Q: The target is acetolactate synthase from Alphaproteobacteria, possibly just one domain of it: MTERLTIHFTPAEGAVLRMLGLVERRGYLLRHVTMKEDGGTASLVIDVEPRDSGRRVEVVAQQLGRLIDVNSVNLATPDAGSFS

The starting binder is a nanobody of 118 residues: EVQLVESGGGLVQPGGSLTLSCAASGSDLSLSKMAWYRQAPGKKRELVAGITDDGDTLYMDSVKGRFTISRDNAKNSVYLQMNSLRAEDTAVYYCAAGAIGGIGYSYWGQGTLVTVSS

In silico complex, binder last:
């Protein structure tokens, strides 16, 4: 099942690679990645699918939330209309 | 109820130093990340420096080499030593902390004003 992580963060050196690497190491496939920057803050939207059943995206969100440069992480299911 | 209370702000000359303190109550934050943010007039709140529960630090380039973040878990507190202050460091400084099991910064202080002017 596809899940959407929205990460609000400060774009410190290496931040994006650190976040994407964390997600992959937790056993998720990266299906879509979008980044926007706005005046010293940024957002990263990642659509992920678990490699295996039984993985919980909340655990990844908690791990991302421990990073100093991450302000918040939001979880959602991608808009169903986008698959048509 | 978790509360963060900042202190140590004030008026200081360029090139001067100031130490900010943030005392937490209502929860033991020793397993949580903590940070200082600041907000200058007309600008968005921005990260200044942060410290993990195990003591790793991150500084924004604008303050690296001049500011030092530290924590004292026995006092449930975080500190910001600010040296070589510049006019652009003028802002309200906020203490922030993550919740255990949280997804980012959940707790914020009321802020303490730092003014750097001649």
């Amino acid at each position: 099942m596809t899940e959407r992580l929205t990460i609000h963060f400060t774009p410190a050196e290496g931040a994006v690679l650190r976040m994407l690497g964390l997600v992959e190491r937790r056993g998720y496939l990266l299906r879509h990645v979008t980044m926007k920057e706005d005046g010293g803050t940024a957002s990263l939207v990642i659509d992920v699918e678990p490699r295996d059943s039984g993985r919980r995206v909340e655990v990844v969100a908690q791990q991302l939330g421990r990073l100093i440069d991450v302000n918040s992480v939001n979880l959602a299911t991608p808009d169903a209309g986008s698959f048509s | 109820e978790v509360q963060l209370v900042e202190s140590g702000g004030g008026l200081v000359q360029p090139g001067g130093s100031l130490t900010l303190s943030c005392a937490a109550s209502g929860s033991d934050l020793s397993l949580s990340k903590m940070a200082w943010y600041r907000q200058a007039p007309g600008k968005k709140r921005e990260l200044v420096a942060g410290i993990t529960d195990d003591g790793d630090t991150l500084y924004m380039d604008s303050v690296k080499g001049r500011f030092t973040i530290s924590r004292d878990n026995a006092k449930n507190s975080v500190y910001l030593q600010m040296n070589s202050l510049r006019a652009e460091d003028t802002a309200v400084y906020y203490c922030a902390a993550g919740a255990i099991g949280g997804i980012g910064y959940s707790y914020w202080g009321q802020g303490t004003l730092v003014t750097v002017s001649s």

Where do they meet?

A: CDR3 runs along a target strand, with backbone hydrogen bonds from binder I103 to target V73 and from binder Y105 to target N71. CDR2 covers the target loop at I68 and D69. Binder K33 hydrogen-bonds to the target backbone, while binder D53 and K44 form salt bridges with target R66 and D38, respectively.

Numbering is sequential along each chain and follows no antibody scheme. All structures and binding effects here are computed predictions, not laboratory measurements.

Q: The first round is G104→S, in CDR3. Is this variant worse at binding than the starting design?

A: No, they are predicted to be comparable. Glycine only grazes the target, whereas serine rests against target S72. Elsewhere, binder Y37 gains a hydrogen bond to target N71 and binder K33 loses its packing against target L67. The changes may offset each other, and the starting design remains the current lead.

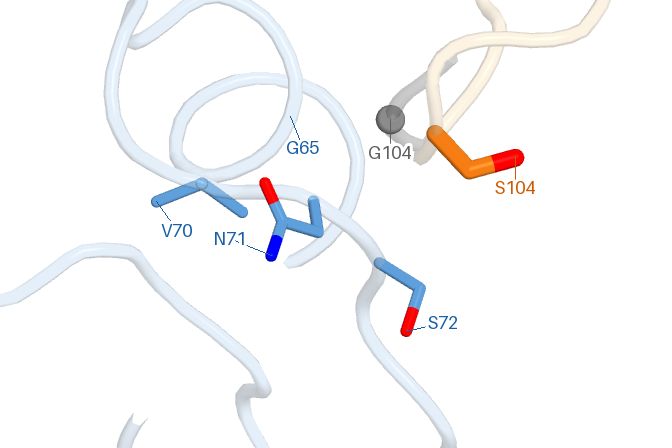
G104→S, with the old residue in gray, the new one in orange and target G65, V70, N71 and S72 in blue. Only one of the repeated predictions is pictured each time, with dashes for its possible hydrogen bonds; some don't hold up in repeat predictions, and the text doesn't count them.

Q: Would the S30→R variant, edited in CDR1, bind less well than the current lead?

A: No, it is predicted to bind better, and it becomes the current lead. Neither residue keeps a steady hold on the target, and binder K33 loses its packing against target L67, so the contacts don't explain the gain.

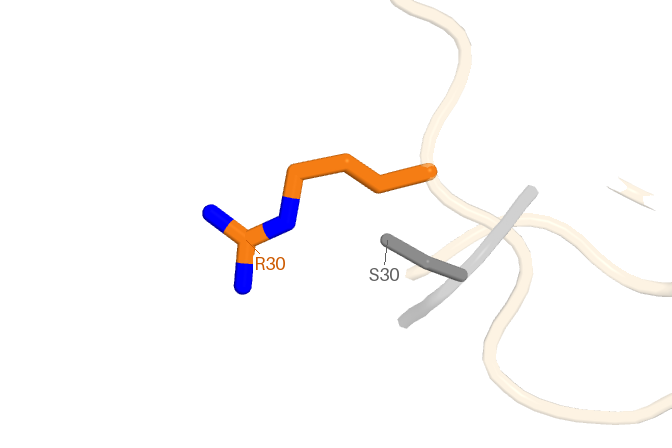
S30→R, with the old binder laid onto the new pose and no target residue near enough to draw.

Q: If the current lead acquires L58→V in CDR2, which way does binding move?

A: Sharply downward, most likely. Leucine lies against target A12, I68 and D69, and with valine no reliable pose emerges. Valine is also hydrophobic, but may be too short to cover this patch.

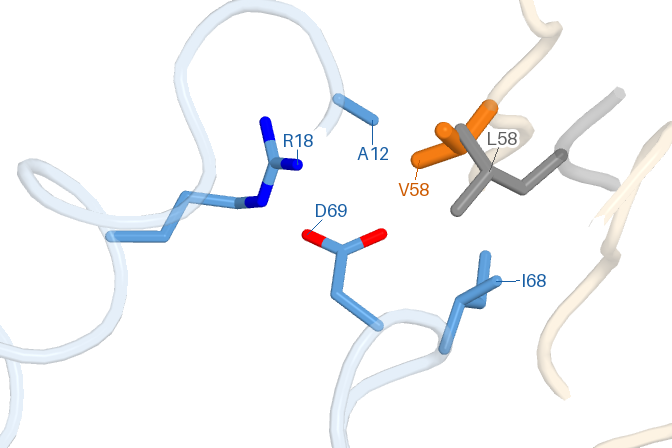
L58→V with target A12, R18, I68 and D69.

Q: Would G101→D in CDR3 make the binder better?

A: Probably not; predicted binding is about the same, so glycine stays. Both residues hydrogen-bond to target Q62 through their backbone, which may be why the side chain matters little.

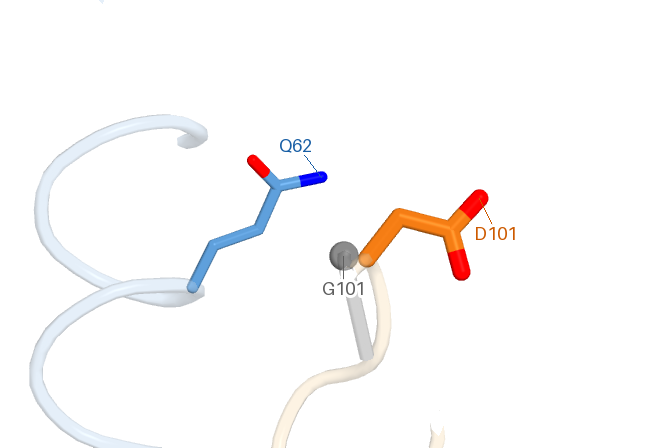
G101→D with target Q62.

Q: What is the expected outcome of T52→F in CDR2?

A: Greatly diminished binding is predicted. Threonine sits against target I68, and the variant cannot be placed with confidence. The phenyl ring probably needs more room than this spot offers.

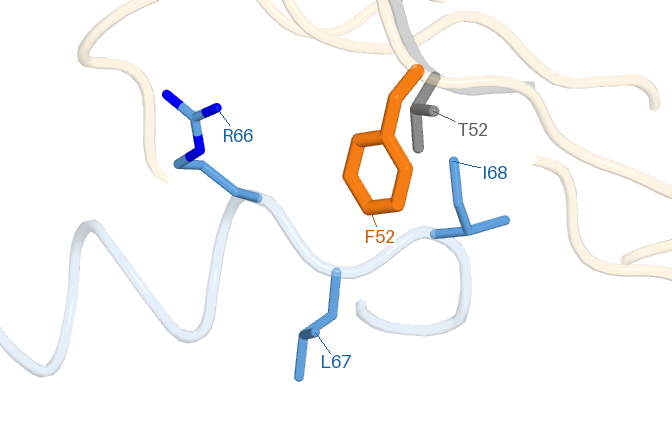
T52→F with target R66, L67 and I68.

Q: What do I51→L and L58→Q in CDR2, together with G104→E in CDR3, do to binding?

A: They are predicted to impair it severely, leaving no dependable pose. Beforehand, binder I51 brushes target I68, binder L58 covers the same loop, and binder G104 lies near the target strand. Losing leucine's hydrophobic surface or crowding in a charge could hurt, but no single edit can be blamed.

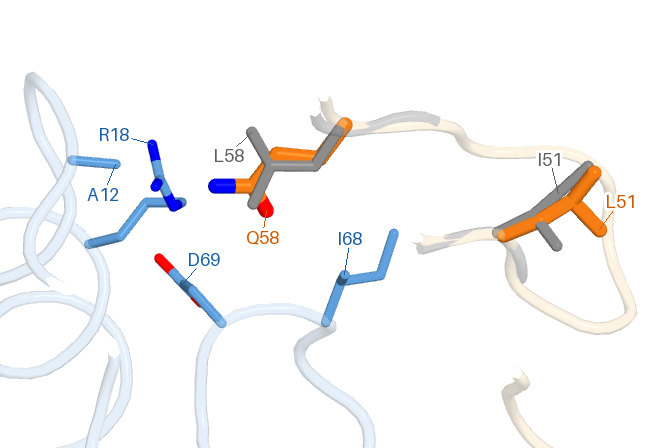
L58→Q and I51→L with target A12, R18, I68 and D69.

Q: Is the S32→M variant, edited in CDR1, worse at binding than the current lead?

A: Yes, it is predicted to be worse. Serine lightly touches target R66, while methionine finds no lasting contact. So small a change explains little of the decline.

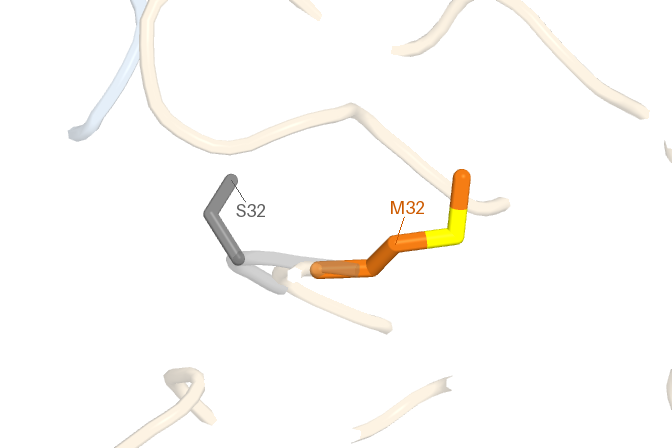
S32→M, with the old binder overlaid on the new pose and no target residue in drawing range.

Q: Would G50→L in CDR2 make it bind less well?

A: Yes, far less well by prediction, with no credible pose. Glycine just reaches target I68, and there may be no space for a large side chain.

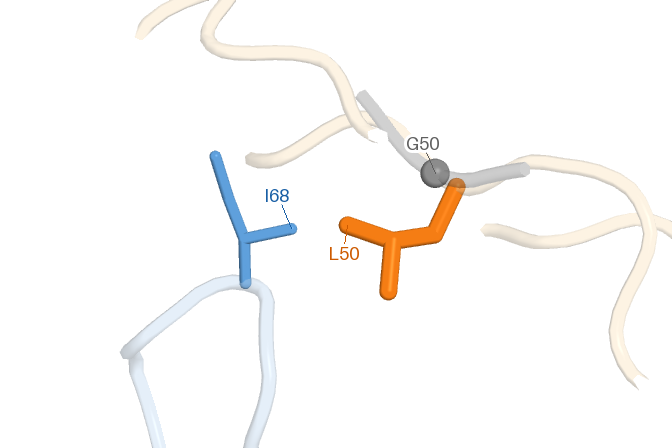
G50→L with target I68.

Q: Suppose the current lead takes D28→I in CDR1, plus G98→T and G104→S in CDR3. Which way does binding go?

A: Upward, the predictions say, and all three edits carry forward. Binder position 28 has no stable target contact before or after, T98 now grazes target G65, and S104 rests on target S72. Binder G101 loses its hydrogen bond to target Q62, and binder Y105 its packing against target I68. G104→S alone is neutral in the first round, which suggests that the other edits or the combination matter.

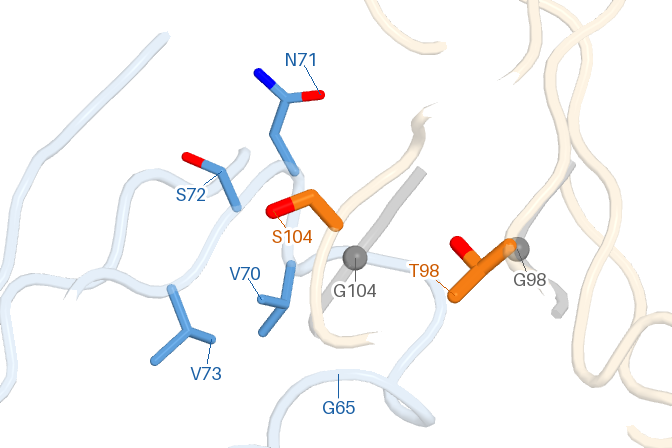
G104→S and G98→T with target G65, V70, N71, S72 and V73.

Q: Would S104→T make the binder better?

A: Probably not; modelled binding looks worse. Both residues lie against target S72, so the contacts give no clear cause. Threonine's extra methyl group may fit poorly beside the strand.

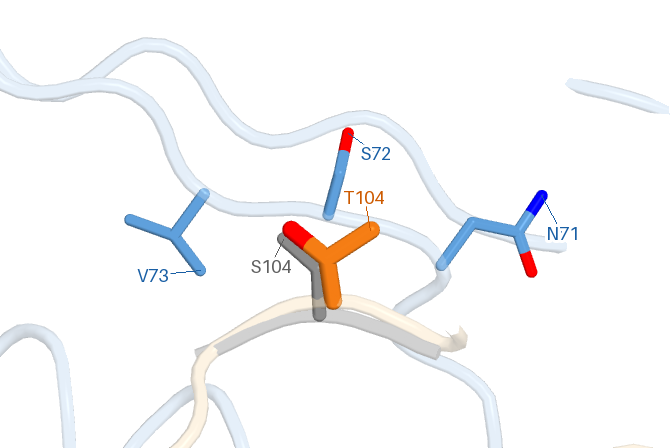
S104→T with target N71, S72 and V73.

Q: What outcome is expected from L58→K?

A: Diminished binding is expected. Lysine keeps the contact with target I68 and turns packing against target D69 into a salt bridge, while binder S104 gains a hydrogen bond to the backbone of target V73. However, lysine also brings its positive charge near target R18. That repulsion and the loss of leucine's shape may outweigh the new bonds.

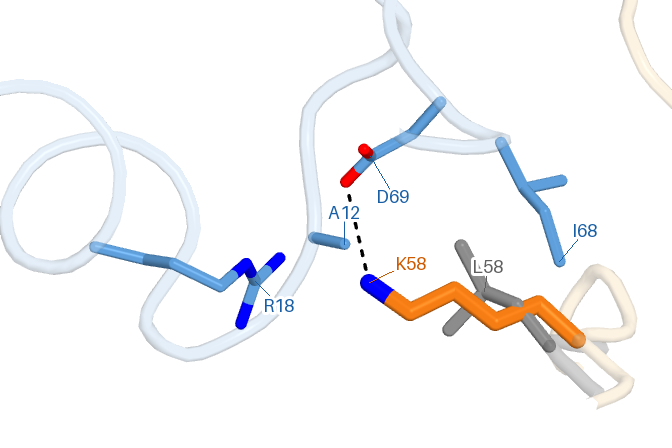
L58→K with target A12, R18, I68 and D69.

Q: Explain what S32→R does to binding.

A: It impairs predicted binding greatly. Where serine only skims target R66, arginine presses against it, pairing like charges. Binder I103 also loses its backbone bond with target V73, although binder G101 regains its bond to target Q62. Since methionine also fares worse here, bulk may be unwelcome, with repulsion adding to the cost.

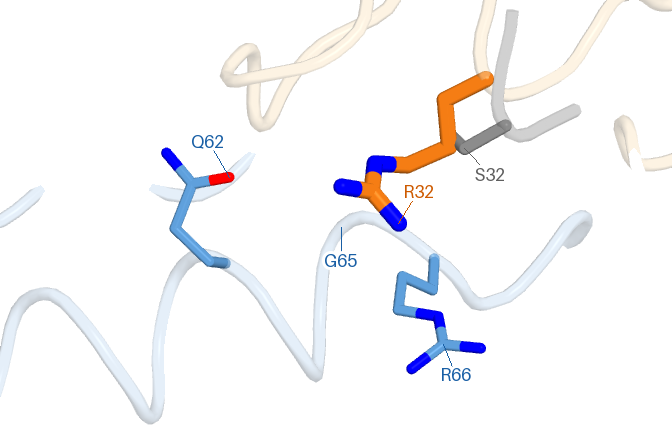
S32→R with target Q62, G65 and R66.

Q: Is the G102→T variant, edited in CDR3, worse than the current lead?

A: Yes, its computed binding is worse. Glycine's light contact with target Q62 and G65 disappears, binder I103 leaves target A61 and Q62, and binder K44 loses its salt bridge. Binder M60 gains contact with target A12, and target E13 pairs with binder K64 but sits near the like-charged binder D61. Such scattered changes suggest a shifted pose, perhaps because the loop needs glycine's flexibility.

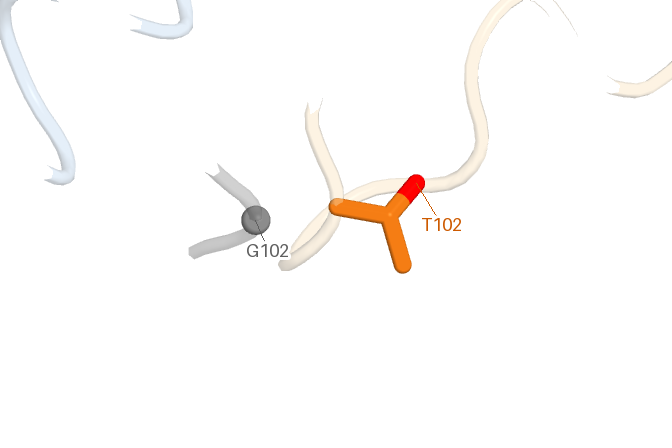
G102→T, with no target residue close enough to show.

Q: Would L31→F in CDR1 make it bind less well?

A: No, it is expected to bind about as well, and leucine stays. Neither side chain engages the target steadily, which fits the flat result.

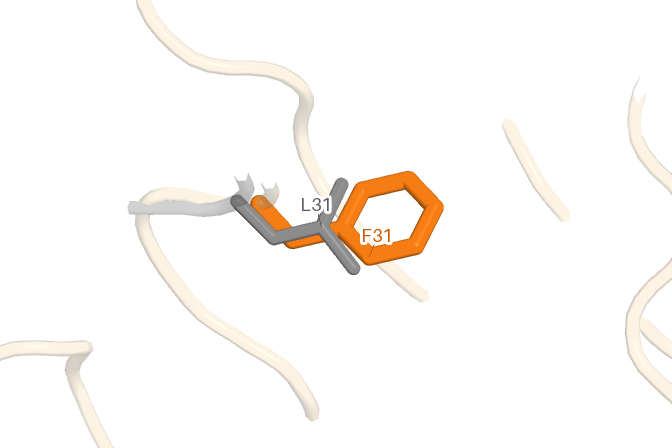
L31→F, with no target residue near enough to appear.

Q: If the current lead acquires Y105→H in CDR3, where does binding move?

A: Steeply downward, by prediction. Tyrosine hydrogen-bonds to the backbone of target I68, lies against target V70 and N71, and pairs its backbone with that of N71. Histidine yields no trustworthy pose, probably because its shorter side chain cannot span the same contacts.

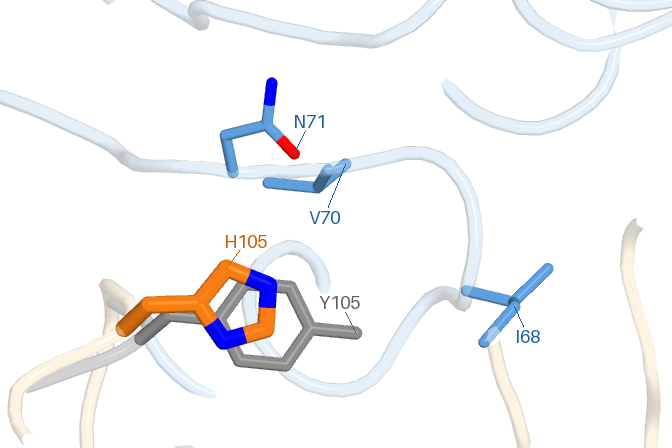
Y105→H with target I68, V70 and N71.

Q: Would G50→I make the binder better?

A: Probably not; predicted binding looks far worse, with no convincing pose. Isoleucine behaves like leucine here, supporting the idea that space beside target I68 is tight.

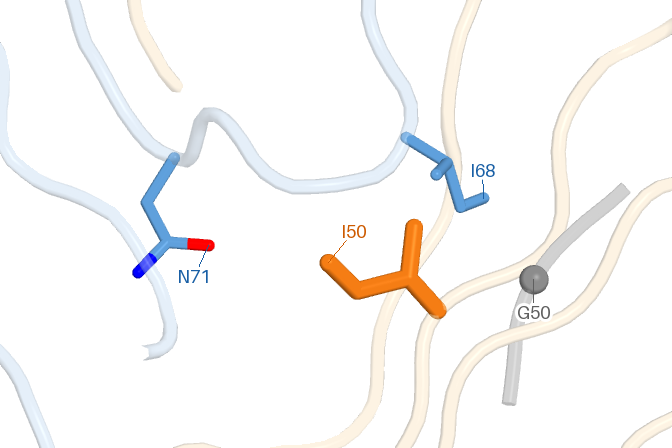
G50→I with target I68 and N71.

Q: What is the expected outcome of I103→Y in CDR3?

A: Improved binding is predicted, making this variant the current lead. Tyrosine keeps isoleucine's packing against target A61, Q62 and V73 and its backbone bond with V73, and also reaches target L75. Binder G101 regains its bond to target Q62, and binder S104 bonds to the backbone of target V73. The larger ring plausibly fills the space between helix and strand more fully.

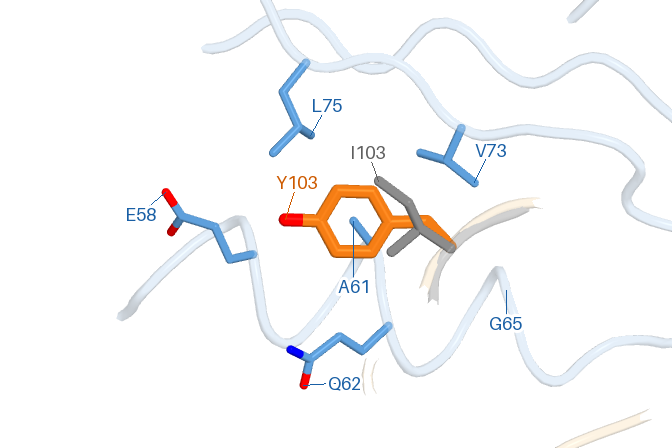
I103→Y with target E58, A61, Q62, G65, V73 and L75.

Q: Which design ranks best overall?

A: The one carrying D28→I, S30→R, G98→T, I103→Y and G104→S, which has a confidently modelled interface and is predicted to bind far better than the start: EVQLVESGGGLVQPGGSLTLSCAASGSILRLSKMAWYRQAPGKKRELVAGITDDGDTLYMDSVKGRFTISRDNAKNSVYLQMNSLRAEDTAVYYCAATAIGGYSYSYWGQGTLVTVSS

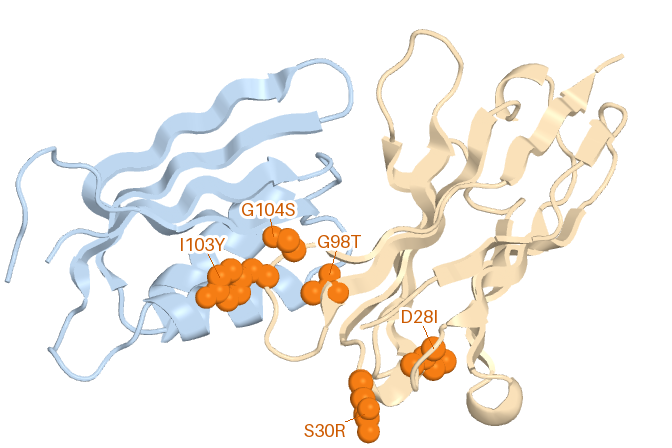
The whole final complex, with the target in pale blue, the binder in pale orange and side chains that differ from the start as orange spheres.

Q: What does this target want from a binder?

A: The predictions favor a CDR3 paired with the target strand, with tyrosine at 103 reaching target L75, a small serine at 104, and tyrosine at 105 reaching the backbone of target I68. Over the target loop, they favor glycine at binder position 50, a compact threonine at 52 and a hydrophobic leucine at 58.

Binder K33, K44 and D53 supply hydrogen bonds or salt bridges, and L47 and M60 add packing, though no round tests them. Binder R30 is favored without a clear contact, and I28 and T98 only as part of a group.

The predictions argue against bulk at binder positions 32, 50 and 52, threonine at 102 or 104, shorter side chains at 58 or 105, and positive charge beside target R18 or R66.